Target, the DUF6898 domain-containing protein from Rhodospirillaceae: MGTHQGNRPMTAKSSMPSRPREVLYEIRQSGAYMRVAAIDAETGIEAVMVGPASASLTTLQHNAARKLAFILSRNETPGR

Starting binder, an antibody Fv with heavy (H:) and light (L:) chains: VH: EVQLVESGGGLIQPGGSLRLSCAASGLTLSNYQTSWVRQAPGKGLEWVSVIYLKGSTDYADSVKGRFTISRDNSKNTLYLQMNSLRAEDTAVYYCARKFSADESWGQGTLVTVSS VL: DIQMTQSPSSLSASVGDRVTITCQASQDVDIYLNWYQQKPGKAPKLLIYDASSLQTGVPSRFSGSGSGTDFTFTISSLQPEDIATYYCQQRSGVPYTFGQGTRLEIK

Predicted starting complex, target first:
Amino acid sequence: MGTHQGNRPMTAKSSMPSRPREVLYEIRQSGAYMRVAAIDAETGIEAVMVGPASASLTTLQHNAARKLAFILSRNETPGR
Amino acid sequence: EVQLVESGGGLIQPGGSLRLSCAASGLTLSNYQTSWVRQAPGKGLEWVSVIYLKGSTDYADSVKGRFTISRDNSKNTLYLQMNSLRAEDTAVYYCARKFSADESWGQGTLVTVSS
Amino acid sequence: DIQMTQSPSSLSASVGDRVTITCQASQDVDIYLNWYQQKPGKAPKLLIYDASSLQTGVPSRFSGSGSGTDFTFTISSLQPEDIATYYCQQRSGVPYTFGQGTRLEIK
């Protein structure tokens, strides 16, 4: 089963504080490993978690989304 | 089949303007961040600009204020408006879809800025 | 801006050799590091994305590893068609900077 670009979020939350962001996920499995990309719907910027295929998908998605939030906050506050 | 085709390059004098186009087929440009990347003759690759899914943009400092990236979703085409051109802008200009899995590049269009 | 430094700037190797190229980032880029192959007159071709993921259609002799600031690209058994210039690129933050390139030649 292939997952193409532009995946809709399964559990996006629109009730977040004043800066809510829709996050999309792309999941790719290669043998024993799973790559989970959290993708910002406004920019297409991706953060990625890689883990064993036996790992919890929900945990990988959560951690990928946390990494994405970090990248986005750094881009909004241009630090060195 | 995904295809990105750049056009609009040519010879121009310093201070002049050009508009580059990148026509896409086999994909919808507004689903991806899309960049211009340039390569001066005999030199390495330099990222120039990106337009994001919803239309926000970022630029390299060397072109900020002179270049404008834009996208026409109805024509599925990316543009680079280049103003106040300088000799150091001489390069092959590529359009590229995202920098991750299944990335796509055009074949490039040459811009030569010379007196 | 994040500087990307490749080593070596050029190298020459024999068919069948193991080839290694390194890339060092001036700041932590996590795994967001890509490797490209470019042949004269052609656009760059993505080989490895996000440090270690092999792009579809790329032969398995190509691999990448690393995270943070230190990354390695490897060709396990060099083939004649691998003559090219190789670039690393970070996508951790704009500007999405490239390394200066490594020219690979066959002896």
């Amino acid at each position: 089963m292939g997952t193409h670009q532009g995946n809709r979020p399964m559990t996006a939350k629109s009730s977040m504080p004043s800066r809510p962001r829709e996050v999309l996920y792309e999941i790719r499995q290669s043998g024993a490993y799973m790559r989970v990309a959290a993708i910002d719907a406004e920019t297409g910027i991706e953060a990625v978690m890689v883990g064993p295929a036996s790992a919890s998908l929900t945990t990988l998605q959560h951690n990928a989304a946390r990494k994405l939030a970090f990248i986005l906050s750094r881009n909004e506050t241009p630090g060195r | 089949e995904v295809q990105l085709v750049e056009s609009g390059g040519g010879l121009i004098q310093p201070g002049g303007s050009l508009r580059l186009s990148c026509a896409a087929s086999g994909l919808t440009l507004s689903n991806y961040q899309t960049s211009w990347v340039r390569q001066a003759p005999g030199k390495g690759l330099e990222w120039v600009s990106v337009i994001y899914l919803k239309g926000s943009t970022d630029y390299a400092d060397s072109v900020k204020g002179r270049f404008t990236i834009s996208r026409d979703n109805s024509k599925n085409t990316l543009y680079l408006q280049m103003n106040s051109l300088r000799a150091e802008d001489t390069a092959v200009y590529y359009c590229a879809r995202k920098f991750s899995a299944d990335e796509s590049w055009g074949q490039g269009t040459l811009v030569t800025v010379s007196s | 801006d994040i500087q990307m430094t490749q080593s070596p700037s050029s190298l020459s190797a024999s068919v069948g050799d193991r080839v290694t190229i390194t890339c060092q980032a001036s700041q932590d880029v996590d795994i967001y590091l890509n490797w490209y192959q470019q042949k004269p007159g052609k656009a760059p071709k993505l080989l490895i994305y996000d440090a270690s993921s092999l792009q579809t259609g790329v032969p398995s002799r190509f691999s990448g590893s690393g995270s943070g600031t230190d990354f390695t690209f490897t060709i396990s058994s060099l083939q004649p068609e691998d003559i090219a210039t190789y670039y690393c690129q970070q996508r951790s933050g704009v500007p999405y900077t490239f390394g200066q390139g490594t020219r690979l030649e066959i002896k």

Residues are numbered sequentially along each chain as shown. Both the structures and the outcomes below were computed, by comparing how a prediction model judged each interface. Nothing was measured, so whether any of these antibodies really binds is unknown.

In the starting model, the antibody sat across a target surface built from strands, the loop at A41 to T43, and a helix running through K67, I71 and R74. The surface was rich in charge. Target R28 and R35 lay near target E46, with a hydrophobic patch of A47, V48 and I71 close by. The heavy chain met the loop through H:Y52, H:L53 and H:K54, while H:D102 formed a salt bridge with target R28. On the light chain, L:D30 paired with target K67 and L:D50 with target R35, L:Y32 covered the hydrophobic patch, and L:R91 and L:S92 reached target E46 and R74. Each mutant below was built on the parent sequence, meaning the best design up to that point.

Status of L:Y49I+L:S53E, the first mutant: predicted affinity much diminished versus the parent sequence, which stayed in place. L:Y49 had packed against target R35, and L:S53 had only grazed the same residue. With both replaced, the model found no reliable binding arrangement, so there were no new contacts to read. One possible reason is that isoleucine lacks the aromatic ring that tyrosine offered to the arginine. The acid at 53 might have been expected to suit R35, but it did not rescue the pair.

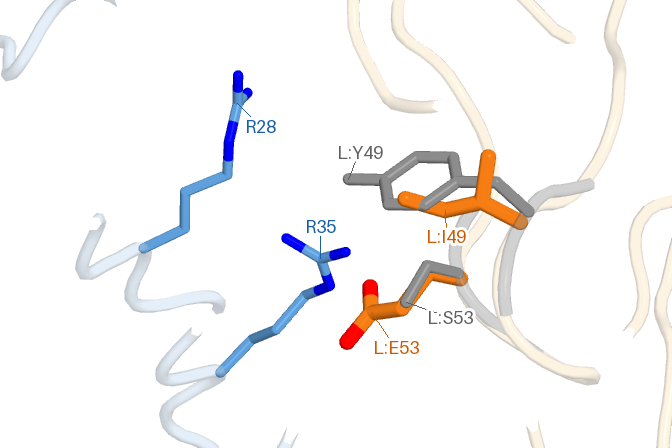
Close-up of L:Y49I and L:S53E laid onto the parent's pose, with the old side chains in gray, the new ones in orange and target residues R28 and R35 in blue. Here and below, any dashes link polar atoms that lie close in one sampled model; the text counts only contacts that most of the models share.

Under H:Y32A+L:Y32F+L:Y96D, predicted affinity for the target went down sharply, and the parent sequence was kept. L:Y32 had packed on target A47, V48 and I71, and its side chain had hydrogen-bonded to the backbone of V48. L:Y96 had only brushed target I45, and H:Y32 had no lasting contact. The model could not place the mutant with any confidence. A charged aspartate beside hydrophobic I45 is a plausible problem, but the three replacements were not separated.

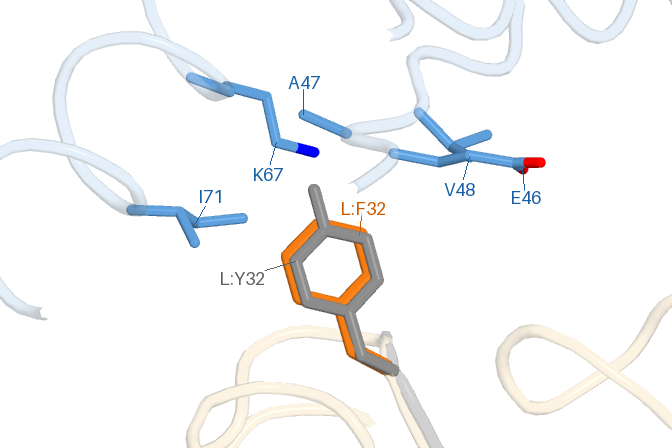
Close-up of L:Y32F laid onto the parent's pose, with target residues E46, A47, V48, K67 and I71.

Variant H:R97L+L:R91Y on the binder had a predicted affinity greatly decreased relative to the parent sequence, which did not change. H:R97 had made no steady contact with the target. L:R91 had packed on target E46 and hydrogen-bonded to its backbone, despite lying close to the positive charge of target R35. Tyrosine removed the positive charge facing E46, which may have mattered, though no dependable pose was left to confirm it.

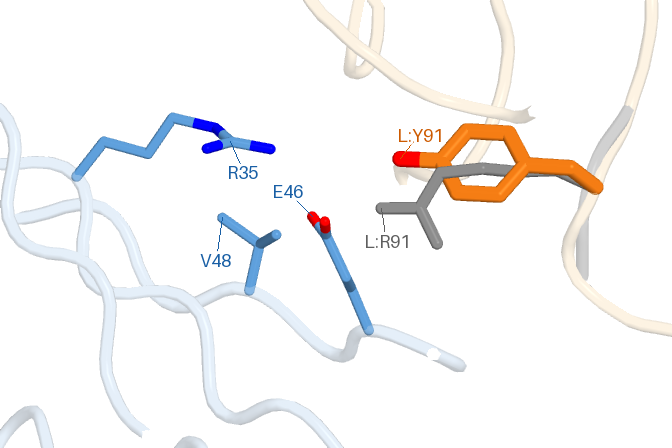
Close-up of L:R91Y laid onto the parent's pose, with target residues R35, E46 and V48.

Modeling suggested that, upon H:R97N+L:I31P, the binder lost much of its affinity for the target, so neither replacement was carried forward. H:R97 again had no steady target contact to lose. L:I31 had packed on target V48. Proline is also nonpolar, but it restricts the backbone, and that may have disturbed the loop. The binding arrangement was lost from the prediction, so the contacts cannot settle the matter.

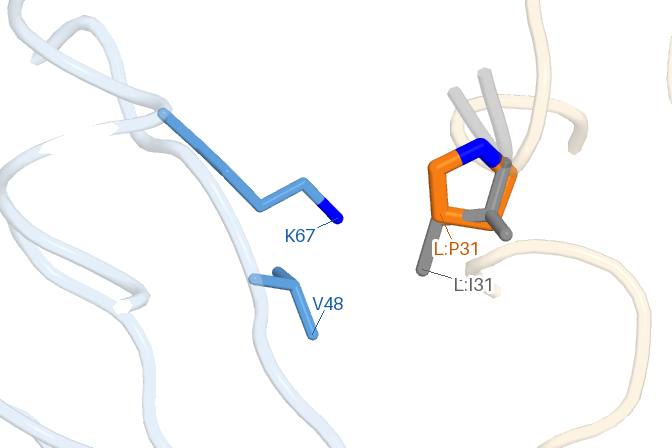
Close-up of L:I31P, with target residues V48 and K67.

When L:I31Y+L:Y49H+L:S92Y was introduced, the complex with the target was predicted to be much weaker, and the parent sequence stood. This time a pose survived. L:Y31 lost the packing on target V48 and only grazed K67, while L:H49 no longer held target R35. L:Y92 kept a side-chain hydrogen bond to target R74 and added packing there, but the backbone hydrogen bond from this position was gone. Elsewhere, the salt bridge between H:D102 and target R28 disappeared, as did the hydrogen bond from L:R91 to the backbone of E46. Losing that charge pairing probably outweighed the new packing.

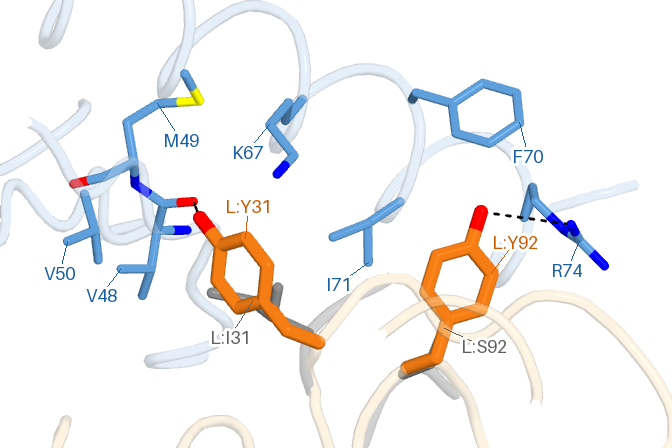
Close-up of L:I31Y and L:S92Y, with target residues V48, M49, V50, K67, F70, I71 and R74.

Status of H:L53I+H:S56R: predicted affinity improved over the parent sequence, and both replacements were carried forward. H:L53 had packed on target T43 and G44 and shared a backbone hydrogen bond with E42. H:I53 kept all of that, added packing on A41 and gained a backbone hydrogen bond with T43. H:S56 had touched nothing steadily, whereas H:R56 came lightly into contact with target T43, N75 and E76. A positive side chain near E76 is sensible chemistry, but the two replacements were tested only together.

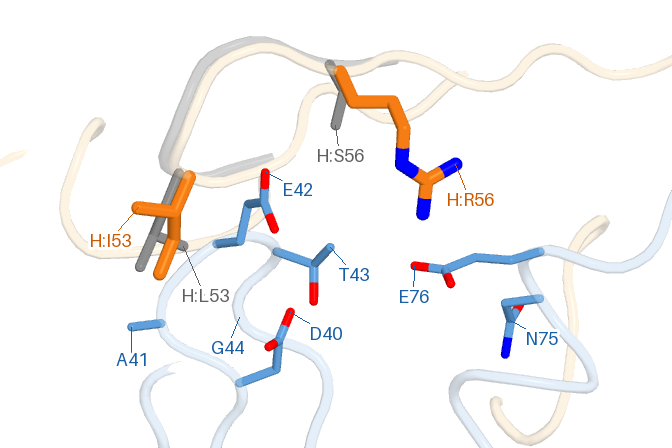
Close-up of H:L53I and H:S56R, with target residues D40, A41, E42, T43, G44, N75 and E76.

Under H:Y52Q+H:K54N, predicted affinity for the target went down sharply, leaving the parent sequence as it was. H:Y52 had packed on target T43 and I45. Its neighbor H:K54 had packed on target E42 and joined it through a backbone hydrogen bond. Glutamine has no aromatic ring to lay on I45, and asparagine has no charge to offer E42. Either loss could have contributed to the failure to find a credible pose.

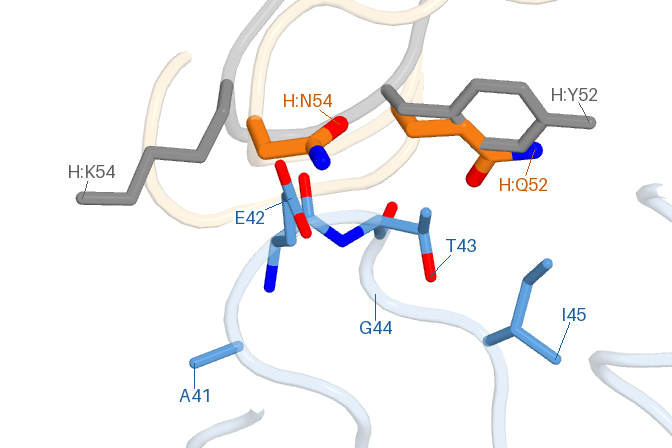
Close-up of H:Y52Q and H:K54N laid onto the parent's pose, with target residues A41, E42, T43, G44 and I45.

Variant H:A101T+L:G93Y+L:V94L on the binder had a predicted affinity decreased relative to the parent sequence, which was retained. Locally, the new contacts looked good. H:T101 packed on target R28 and hydrogen-bonded to it, where alanine had hardly reached. L:Y93 did the same with target R74. L:L94 packed on target N75 but lost the backbone hydrogen bond that L:V94 had made there. Meanwhile H:I53 gave up its packing on A41 and G44 and its backbone hydrogen bond with T43. Those losses may explain the drop, but the contacts do not prove it.

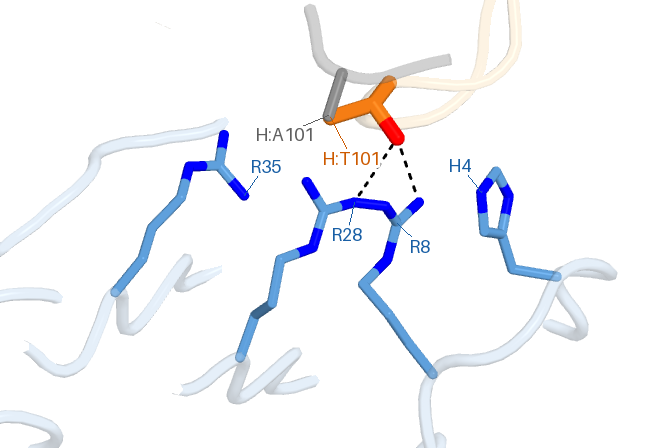
Close-up of H:A101T, with target residues H4, R8, R28 and R35.

Modeling suggested that, upon H:A101T+L:S92V+L:G93Y, the binder gained affinity for the target, and all three replacements joined the parent sequence. H:T101 again packed on and hydrogen-bonded to target R28. L:S92 had hydrogen-bonded to target R74; L:V92 gave that up for packing on I71, while its backbone kept a hydrogen bond to N75. L:Y93 now packed on target F70, I71 and R74. H:R56 also formed a salt bridge with target E76, although H:I53 lost some loop contacts. Nonpolar valine probably suited I71 better than serine had. Since H:A101T and L:G93Y had also appeared in the weaker mutant just before, their companions evidently mattered.

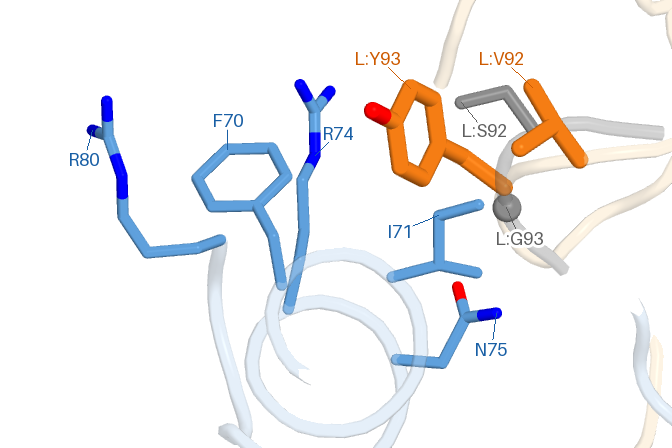
Close-up of L:S92V and L:G93Y, with target residues F70, I71, R74, N75 and R80.

When H:I53R+H:S100W+L:D50F was introduced, the complex with the target was predicted to be much weaker, so the parent sequence stayed. H:R53 hydrogen-bonded to the backbone of target A41 and still packed on T43. H:W100 kept the hydrogen bond to target E26 that serine had made, and packed widely over E26, A37, E46 and V48. L:F50 held on to V48 but could not replace the salt bridge between L:D50 and target R35. The salt bridge from H:R56 to E76 and the H:T101 contacts with R28 vanished too. Lost charge pairing is the likeliest reason that more packing did not help.

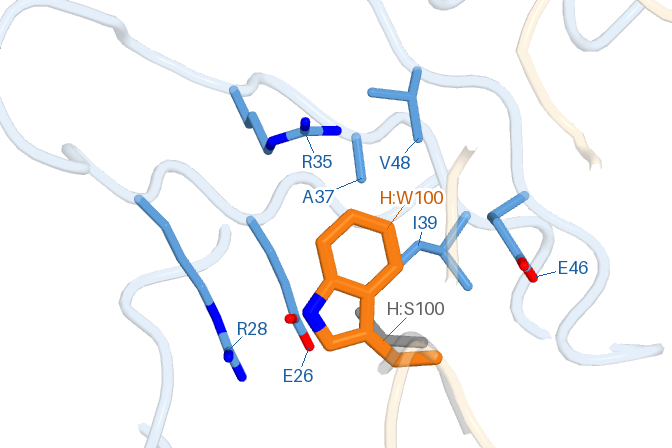
Close-up of H:S100W, with target residues E26, R28, R35, A37, I39, E46 and V48.

Status of L:Y32F+L:Y93F+L:Y96L: predicted affinity improved over the parent sequence, and the trio was carried forward. L:F32 lost the hydrogen bond to the backbone of V48 but kept packing on target A47, V48 and I71, and added K67. L:F93 packed on F70, I71 and R74 just as tyrosine had. L:L96 gave up only a faint touch on I45 and N75. Phenylalanine probably suits these largely hydrophobic surroundings because it has no hydroxyl to satisfy. L:Y32F had also been part of a much weaker mutant, so its partners there may have done the harm.

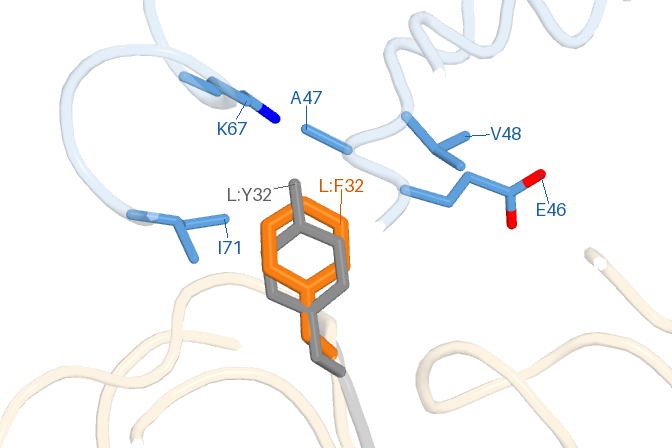
Close-up of L:Y32F, with target residues E46, A47, V48, K67 and I71.

Under H:F99I+L:R91K, predicted affinity for the target went down, and the parent sequence was kept. H:F99 had packed on target I39, and isoleucine made no steady contact. L:R91 had formed a salt bridge with target E46 and hydrogen-bonded to its backbone; L:K91 did neither. Lysine carries the same charge, so charge alone was apparently not enough at this position. The two losses cannot be weighed separately.

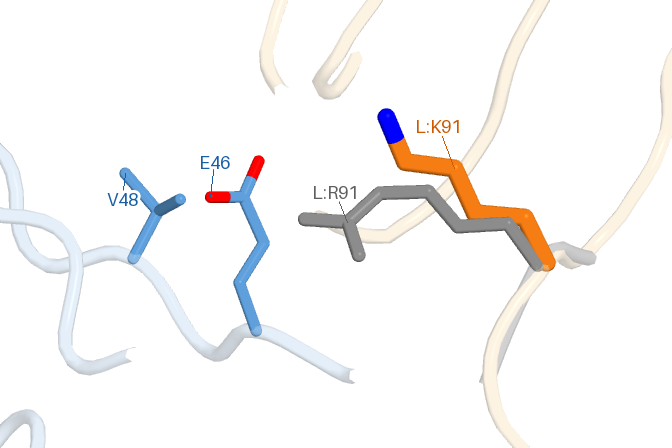
Close-up of L:R91K, with target residues E46 and V48.

Variant L:D30Y+L:Y49Q+L:V94S on the binder had a predicted affinity greatly decreased relative to the parent sequence, which did not change. L:D30 had held target K67 through a salt bridge. L:Y30 packed instead on target Y33 and V50, in a different binding pose. L:Q49 lost the light touch of L:Y49 on R28 and R35, and L:S94 exchanged its N75 contacts for a hydrogen bond to E46. Losing the negative charge opposite K67 is a plausible cause of the move.

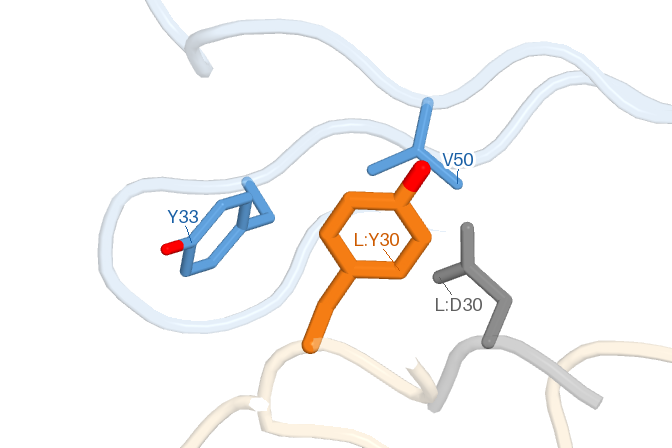
Close-up of L:D30Y, with the old binder laid onto the new pose and target residues Y33 and V50.

Modeling suggested that, upon H:R56T+L:Y49R, the binder lost much of its affinity for the target, and the parent sequence stood. H:R56 had made a salt bridge with target E76, which threonine cannot form. L:Y49 had lightly touched target R28 and R35, where a new arginine would bring positive charge toward positive charge. Both changes look unfavorable on charge grounds, but no trustworthy pose emerged to show which counted more.

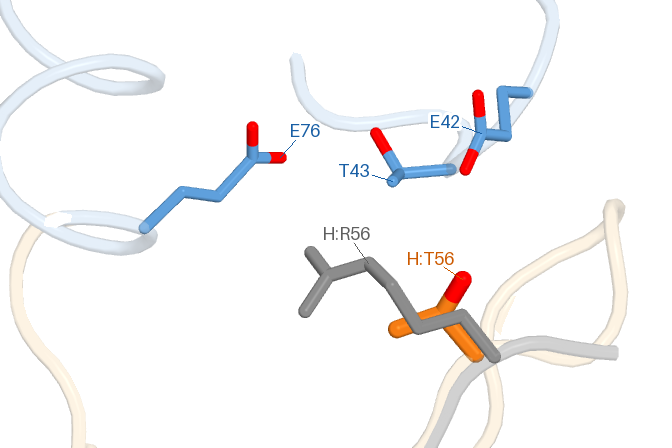
Close-up of H:R56T laid onto the parent's pose, with target residues E42, T43 and E76.

When H:T101A+L:V92S+L:F93G was introduced, the complex with the target was predicted to be much weaker, and none of the replacements was kept. H:A101 still packed on target R28 and made backbone hydrogen bonds to E26 and R28, but the threonine side chain's hydrogen bond was gone. L:S92 turned to target P78 and R80, and L:G93 only skimmed R80. The pose shifted. Removing the nonpolar side chains that had packed on F70 and I71 probably loosened the light chain's hold on the helix.

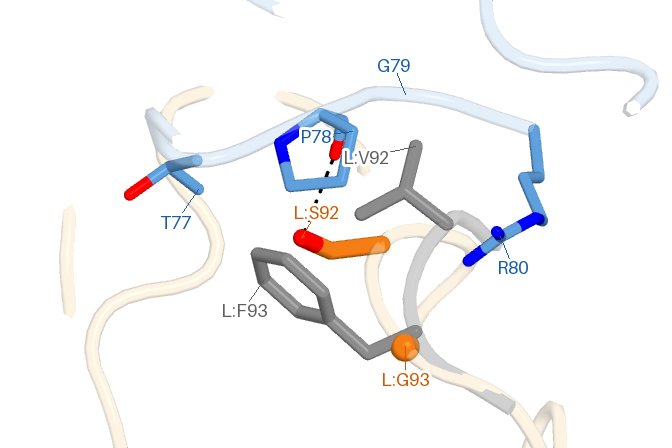
Close-up of L:V92S and L:F93G, with the old binder laid onto the new pose and target residues T77, P78, G79 and R80.

The overall best was therefore the parent sequence completed by L:Y32F+L:Y93F+L:Y96L, which also carried H:L53I, H:S56R, H:A101T and L:S92V. It was predicted to bind far more tightly than the starting design: VH: EVQLVESGGGLIQPGGSLRLSCAASGLTLSNYQTSWVRQAPGKGLEWVSVIYIKGRTDYADSVKGRFTISRDNSKNTLYLQMNSLRAEDTAVYYCARKFSTDESWGQGTLVTVSS VL: DIQMTQSPSSLSASVGDRVTITCQASQDVDIFLNWYQQKPGKAPKLLIYDASSLQTGVPSRFSGSGSGTDFTFTISSLQPEDIATYYCQQRVFVPLTFGQGTRLEIK

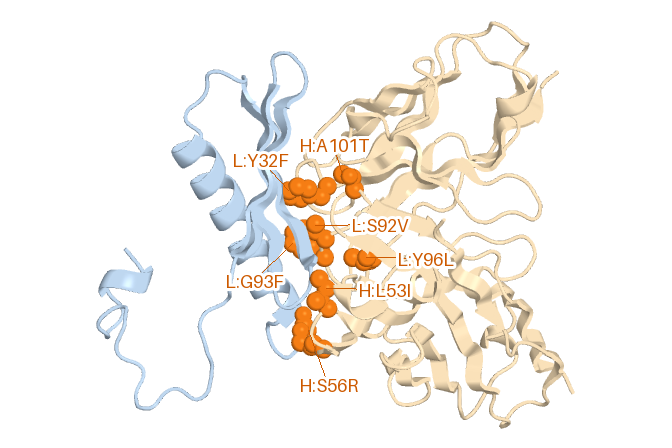
The whole final complex, with the target in pale blue, the binder in pale orange and the side chains that differ from the start as orange spheres.

What does this target want from a binder? The predictions favor matching its charges first. Acids at L:30 and L:50 answer target K67 and R35, and arginine at H:56 answers E76. At L:91, arginine reached E46, while tyrosine and lysine both appeared in weaker mutants.

Against the target's loop and neighboring strand, the predictions favor aromatic H:Y52 on T43 and I45, compact isoleucine at H:53, and H:K54 beside E42. Small polar side chains at H:100 and H:101 can hydrogen-bond to E26, E46 and R28, though H:T101 featured in a weaker mutant as well as a stronger one. H:F99 adds packing on I39.

Along the helix, the predictions favor valine at L:92 and an aromatic at L:93 to cover F70 and I71, with phenylalanine at L:32 bridging to A47 and V48. Valine at L:94 is worth keeping, since leucine and serine there both came with losses.

The things to avoid are swapping a salt bridge for bulk, adding positive charge near R28 and R35, and stripping nonpolar side chains from the helix contact. Changes at L:31 and L:49 also fared badly every time, as did those at H:97, where no direct contact explains it. Nearly all of these lessons come from replacements made together, so they are best treated as leads to test one at a time.